User: The target is a metal ABC transporter ATPase from Pseudomonadaceae, possibly just one domain of it.

Target sequence: MTLGELVRLAEAGQVRALEVVSLPGSHYLVRAQLAERCLTLHDARGSSAHLRSTGEVRELLGNWPVLQKLPCTLVQHVAQDEACAVRSGPIEPLRMPFRLGAA

Starting nanobody sequence: EVQLVESGGGLVQAGGSLRLSCAASGRTSSINDVGWFRQAPGKERTFVARIFLSDGDTYYADSVKGRFTISRDNAKNTVYLQMNSLKPEDTAIYYCAALTVDESGTVNDYWGQGTQVTVSS

In silico complex, binder last:
Amino acid sequence: MTLGELVRLAEAGQVRALEVVSLPGSHYLVRAQLAERCLTLHDARGSSAHLRSTGEVRELLGNWPVLQKLPCTLVQHVAQDEACAVRSGPIEPLRMPFRLGAA
Amino acid sequence: EVQLVESGGGLVQAGGSLRLSCAASGRTSSINDVGWFRQAPGKERTFVARIFLSDGDTYYADSVKGRFTISRDNAKNTVYLQMNSLKPEDTAIYYCAALTVDESGTVNDYWGQGTQVTVSS
């Protein structure tokens, strides 16, 4: 989905929460949680938007009042294979509150 | 936990008015926003209106703009939906829903049991 679509969905009450997903290499995705699905923010070319910092996420989204008011979480996935140790079972990501309207 | 109880539904003739109430109890300080949704028989649940408790901003579905008003009474932990100029197509079960955020940032949805609104022609 594009940013414009995200704003329209949020204004129509279809977006429950936002997630800022940290990827290896200091890249971030923005995901929107809807009732039965999760959608990723895309750039103008139709690929997933990869942002270089949480500051870039705030610059992109922070001028939209409806988005600033949604619950937002920073999600940090732990890279299993990068730890040099093999663990069985799933590794849960780290989650913390994230504010769009603050620098 | 949050509990929501809707009331105020009923049978009304087209052109009439109803006011729905959504009373919240429990950990109401964790509520981020409250919305009204409706489901007609055999159809998917659809958005009607939403109010953010932080600043009182409201949002409406296009089909109800100008006819419905969402409001709140913070002292009573109650959100209202004033429905004017009702049409037969407004017939549905109306649900209120609260989105909460706890201290760890976990987001939860809570739904009422629903109240029937029937608009006769």

Where does the binder sit?

Model: It covers target residues A10 to A17 and V66 to P71, spanning helix, loop and strand. Numbering is sequential along each chain, without an antibody scheme. All structures and binding effects here are computed estimates, untested by experiment.

User: Do N32Y and V101Y together leave the binder's affinity intact?

Model: Predicted affinity actually increases. In CDR1, Y32 keeps the asparagine's hydrogen bond to the target's K69 backbone and its contact with P71, while also resting against K69 and L70. In CDR3, valine reaches only target P71, whereas Y101 adds C72, P97 and a hydrogen bond to the C72 backbone. Aromatic rings suit proline surfaces, though this variant cannot divide the credit. Both replacements carry forward.

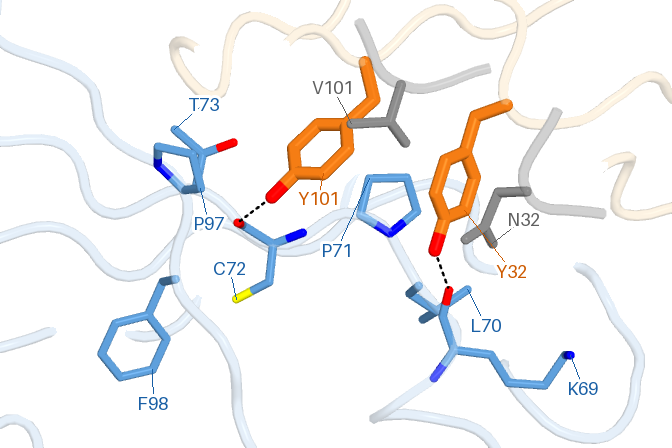
N32Y and V101Y beside target K69 to T73, P97 and F98, with old side chains gray, new ones orange and target residues blue. These views use one predicted model apiece and draw its polar contacts as dashes; the discussion ignores those that don't recur across predictions.

User: Predict which way R50Y with V107L shifts affinity.

Model: Sharply downward in the prediction, so neither is kept. R50 in CDR2 hydrogen bonds to the target backbone at V15 and R16, and V107 in CDR3 lies against target A17. The variant has no reliable placement. Losing arginine's hydrogen bonds or crowding A17 could be responsible.

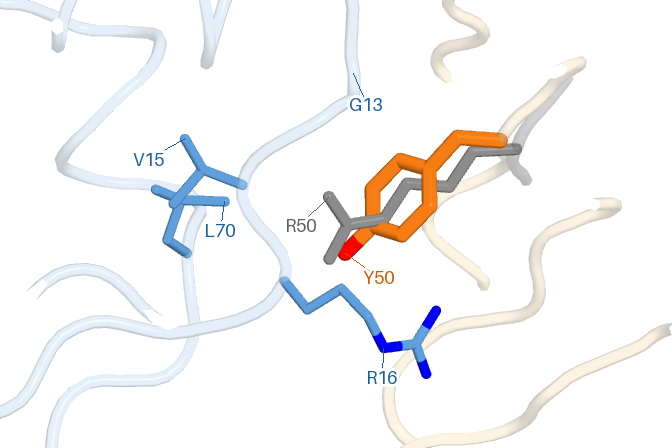
R50Y with target G13, V15, R16 and L70.

User: Does S104G compromise binding relative to the best design so far?

Model: No, predicted binding roughly matches it, and the replacement is not adopted. Serine and glycine alike only graze target R95, M96 and P97 from this CDR3 position.

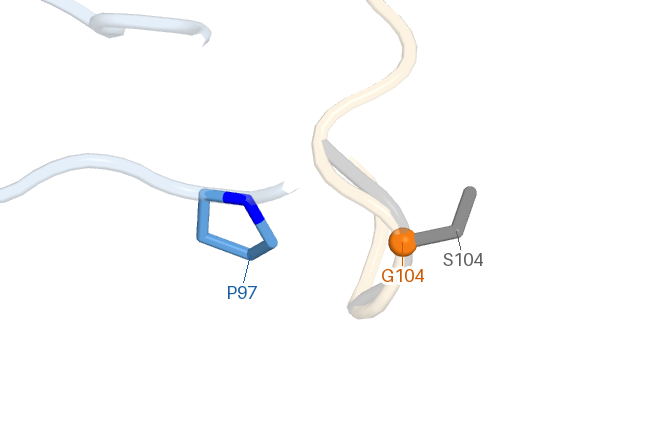
S104G near target P97.

User: Tell me plainly whether F52E with Y101Q helps or harms binding.

Model: It harms predicted binding severely, and both are dropped. The pair removes the CDR2 ring lying against target K69 and the CDR3 ring against P71, C72 and P97. Flexible polar side chains may replace those surfaces poorly, but there is no trustworthy complex to inspect.

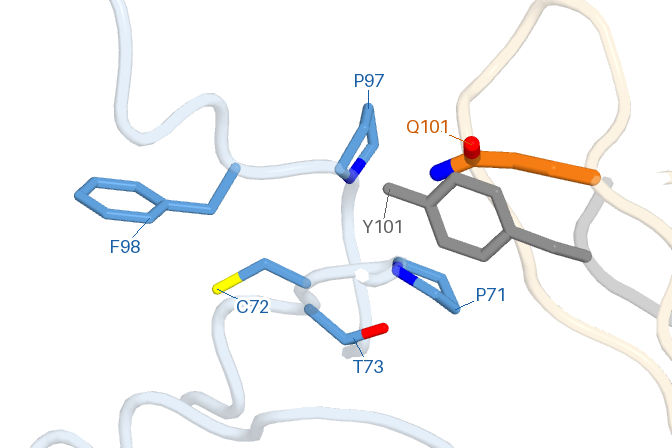
Y101Q with target P71, C72, T73, P97 and F98.

User: Is affinity intact when S104G is combined with D109S?

Model: It is expected to rise, and both carry forward. G104 still only skims the target. At CDR3 position 109, a salt bridge with target R16 becomes a hydrogen bond, and binder F37 loses contact with R16. Since S104G alone changes little, D109S probably contributes, though the contacts don't explain the gain.

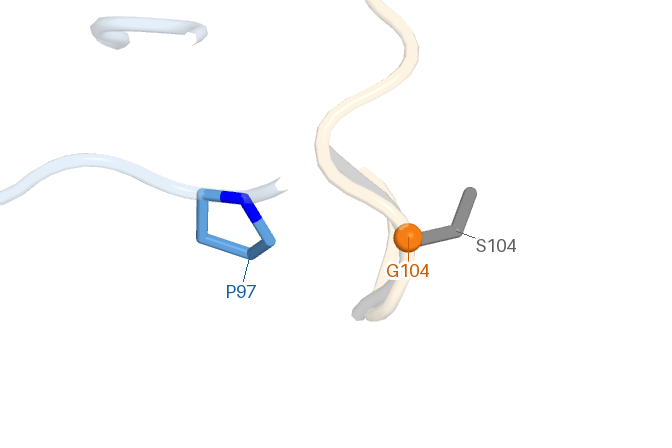
S104G beside target P97.

User: In which direction do Y101T and G105S move affinity?

Model: Predicted affinity falls steeply, so neither stays. T101 hardly reaches target P71 and loses C72 and P97, while binder L99 also loses P71. S105 preserves glycine's backbone hydrogen bond to target T73 and adds contact with M96 and P97. Those additions apparently cannot offset the missing ring, though S105 may have its own cost.

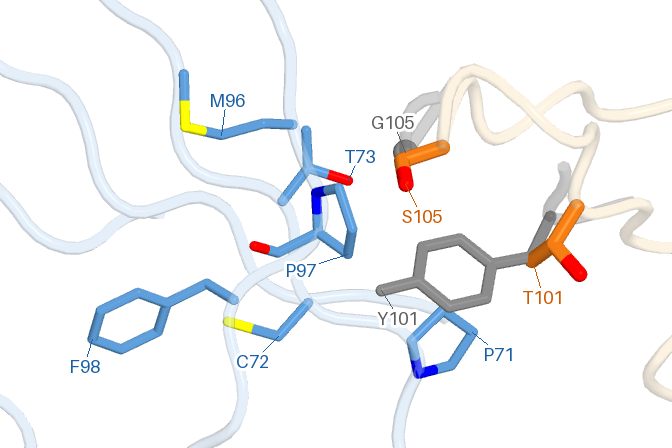
Y101T and G105S with target P71 to T73 and M96 to F98.

User: Does E103R compromise binding?

Model: No, modeled binding is about level, so E103 remains. Either side chain only brushes target P97, which may be why reversing this CDR3 charge matters little. Contacts gained by binder F52 and Y59 bring no clear benefit.

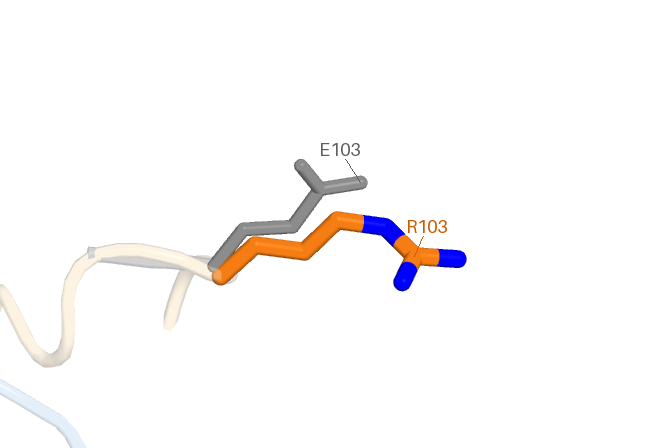
E103R, with no target residue close enough to draw.

User: Does Y32N help or harm?

Model: It harms predicted binding, so Y32 stays. Asparagine retains the hydrogen bond to the target's K69 backbone and the P71 contact but loses L70. Other contacts shift too, including loss of binder R45's salt bridge with target E36. This reversal isolates a benefit of tyrosine, plausibly its broader coverage of the loop.

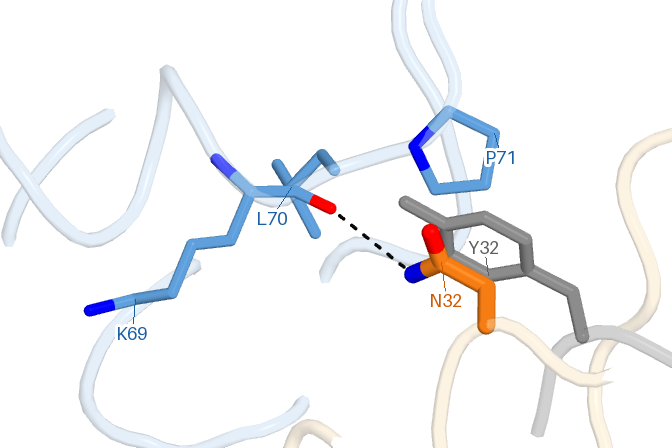
Y32N with target K69, L70 and P71.

User: Does T106S leave affinity intact?

Model: Yes, predicted affinity is essentially unchanged, and T106 is retained. Both residues sit in CDR3 at the fringe of target R95, so threonine's extra methyl group seems to contribute little.

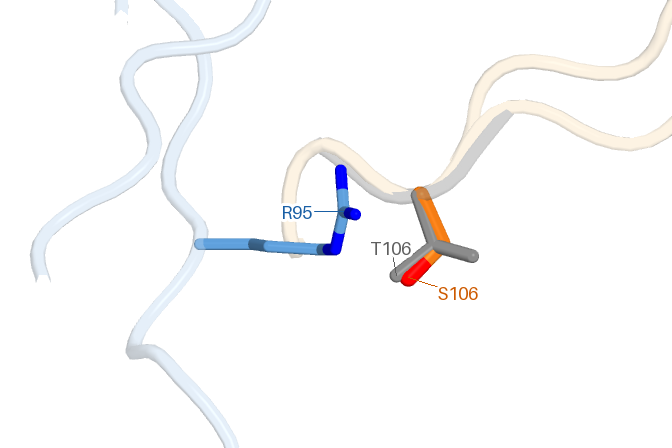
T106S near target R95.

User: Predict the shift for R50Q with A97H.

Model: Affinity likely drops a long way, and both are discarded. In the best design so far, R50 hydrogen bonds to the target backbone at G13 and V15, while CDR3's A97 is marginally in contact with target R16. Glutamine may be too short to replace arginine, or histidine too bulky. The variant's placement is too uncertain to tell.

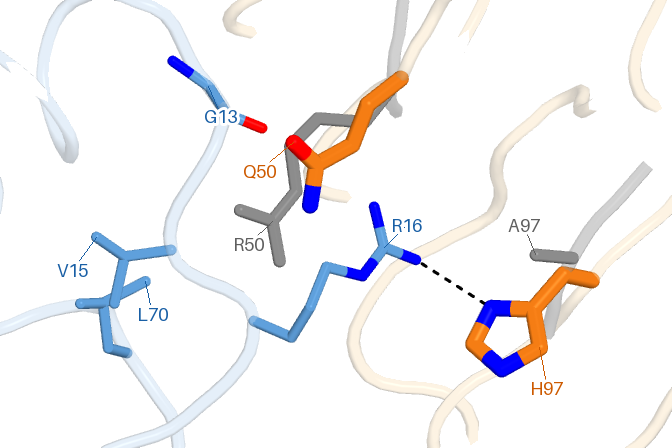
R50Q and A97H with target G13, V15, R16 and L70.

User: Does Y101V compromise binding?

Model: Yes, heavily in the prediction, so Y101 stays. Valine keeps target P71 but gives up C72, P97 and the hydrogen bond to the C72 backbone. This single replacement isolates tyrosine's value, which probably lies in spanning both prolines while making a polar contact.

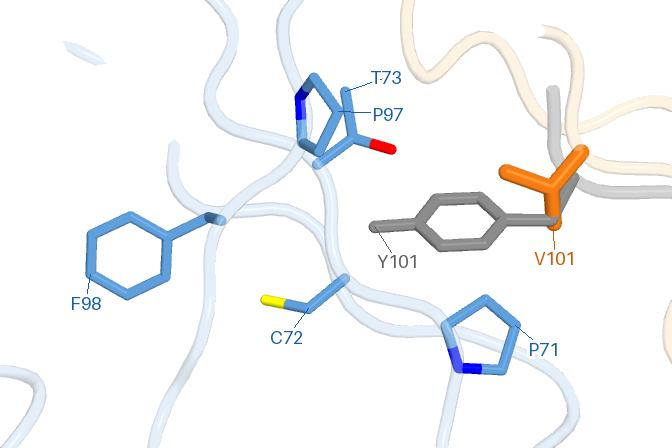
Y101V with target P71, C72, T73, P97 and F98.

User: Plainly, do Y59F and Y101L help or harm?

Model: They do great harm to computed binding and are set aside. Y59 in CDR2 lies against target K69, and phenylalanine removes only its hydroxyl. Leucine at 101 lacks both ring and hydroxyl, making it the likelier cause, but no dependable binding arrangement emerges to check this.

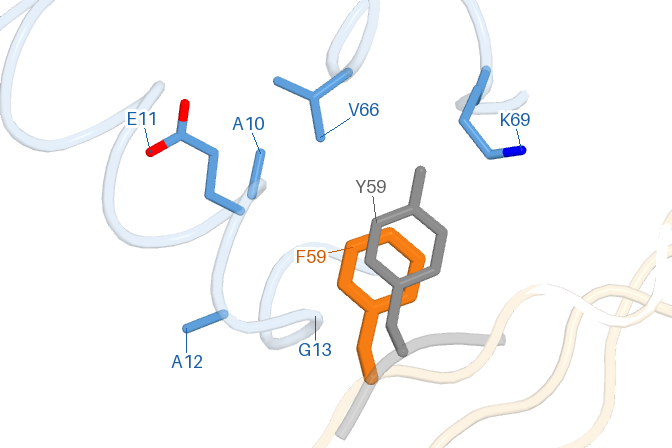
Y59F with target A10 to G13, V66 and K69.

User: Is affinity intact after Y59Q?

Model: Predicted affinity actually improves, and Q59 carries forward. Glutamine gives up tyrosine's contact with target K69 and only lightly meets A10, G13 and V66. Binder F37 regains target R16, while binder F47 loses Q14. A smaller polar residue may let the binder settle differently, but the contacts offer no clear explanation.

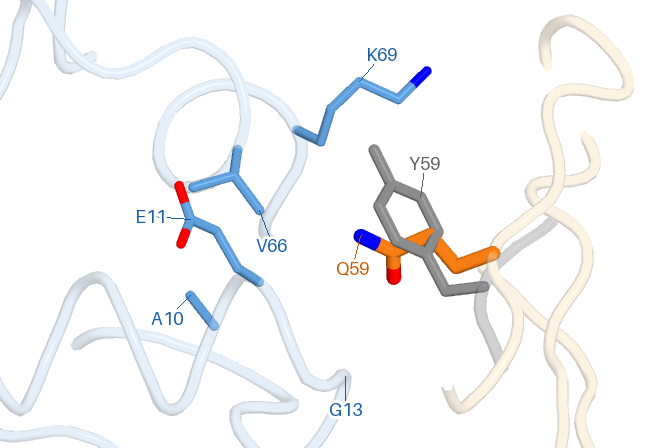
Y59Q with target A10, E11, G13, V66 and K69.

User: Which way do Q59L and L99Y shift affinity?

Model: Far downward, by prediction, so neither is kept. Q59 has little contact to lose, but L99 in CDR3 fits against target R16 and P71, where tyrosine might be too large. The variant cannot be placed with confidence, and either replacement could be responsible.

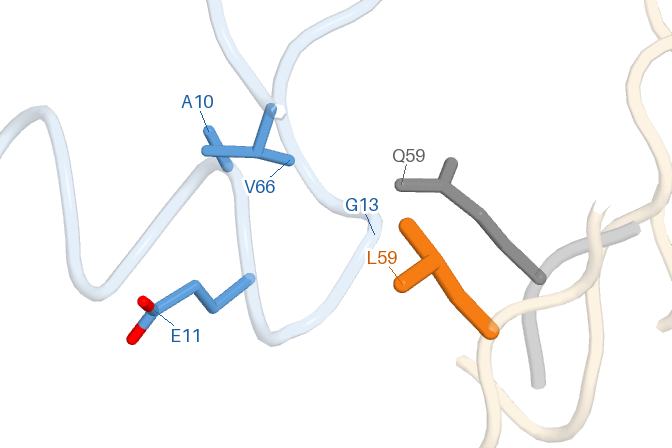
Q59L with target A10, E11, G13 and V66.

User: Does F52N compromise binding against the best design so far?

Model: Yes, the predicted loss is large, and F52 stays. Its ring lies against target K69, and with asparagine no convincing complex forms in the model. Lysine's long hydrocarbon stem probably needs a nonpolar partner, which also fits the result for the pair containing F52E.

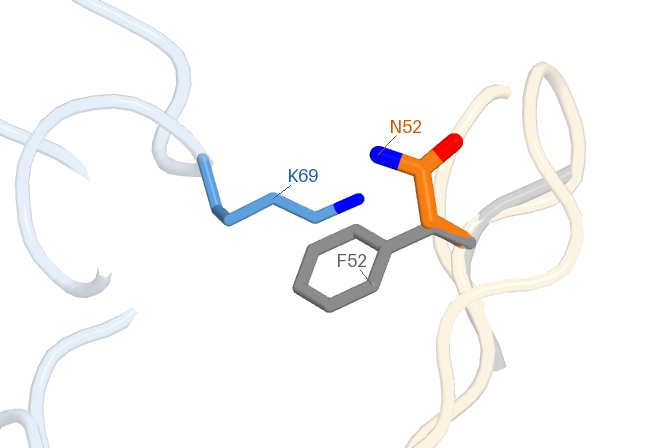
F52N near target K69, with the variant laid onto the earlier design's pose.

User: Does Y101H help or harm?

Model: It harms expected binding greatly and is not adopted. Histidine still meets target P71 and C72 but loses P97 and the backbone hydrogen bond, and binder V107 loses target A17. A ring alone seems insufficient without tyrosine's reach.

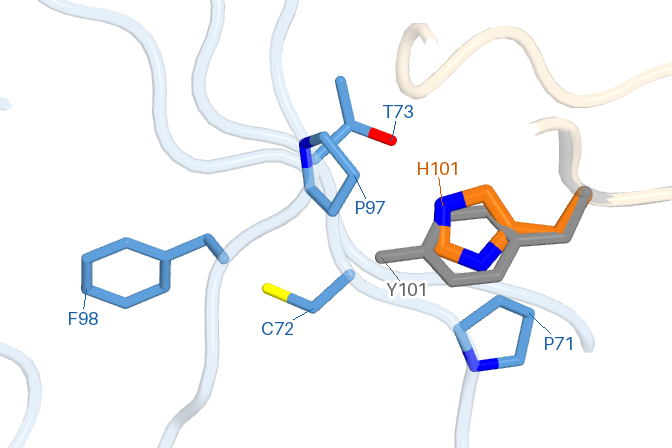
Y101H with target P71, C72, T73, P97 and F98.

User: Which design is best overall?

Model: The one carrying N32Y, Y59Q, V101Y, S104G and D109S. Its predicted binding is far better than the starting design's, with moderate confidence in the interface.

Final sequence: EVQLVESGGGLVQAGGSLRLSCAASGRTSSIYDVGWFRQAPGKERTFVARIFLSDGDTQYADSVKGRFTISRDNAKNTVYLQMNSLKPEDTAIYYCAALTYDEGGTVNSYWGQGTQVTVSS

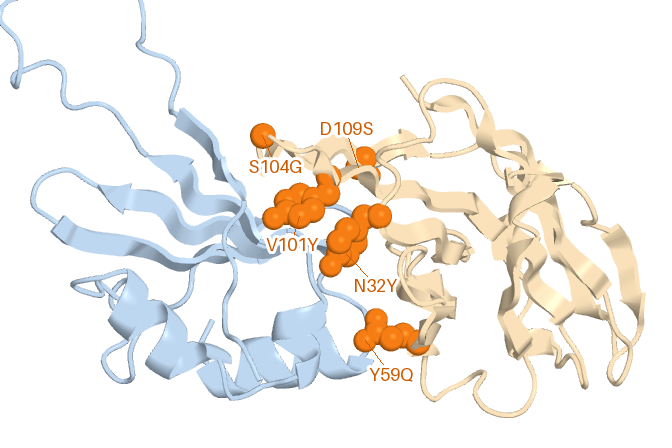
The whole final complex, with the target pale blue, the binder pale orange and side chains that differ from the start as orange spheres.

User: What does this target want from a binder?

Model: The predictions favor tyrosines around the target's P71. Binder Y101 spans P71 and P97 and hydrogen bonds to the C72 backbone, while Y32 covers L70 and P71. Target K69 is met by the binder's F52 ring and by salt bridges from D55 and D57, though those aspartates are never varied.

The predictions also favor keeping binder R50 against the target's G13 and V15 backbone, L99 against R16 and P71, and V107 against A17, although these are only replaced in pairs. Glutamine is preferred to tyrosine at binder position 59, and serine at 109 is favored alongside G104. Binder positions 103, 104 and 106 tolerate the replacements tried.

Avoid shrinking the binder's Y32 or Y101 or putting a small polar residue at 52, and be cautious about replacing R50 or adding bulk at 97, 99 and 107.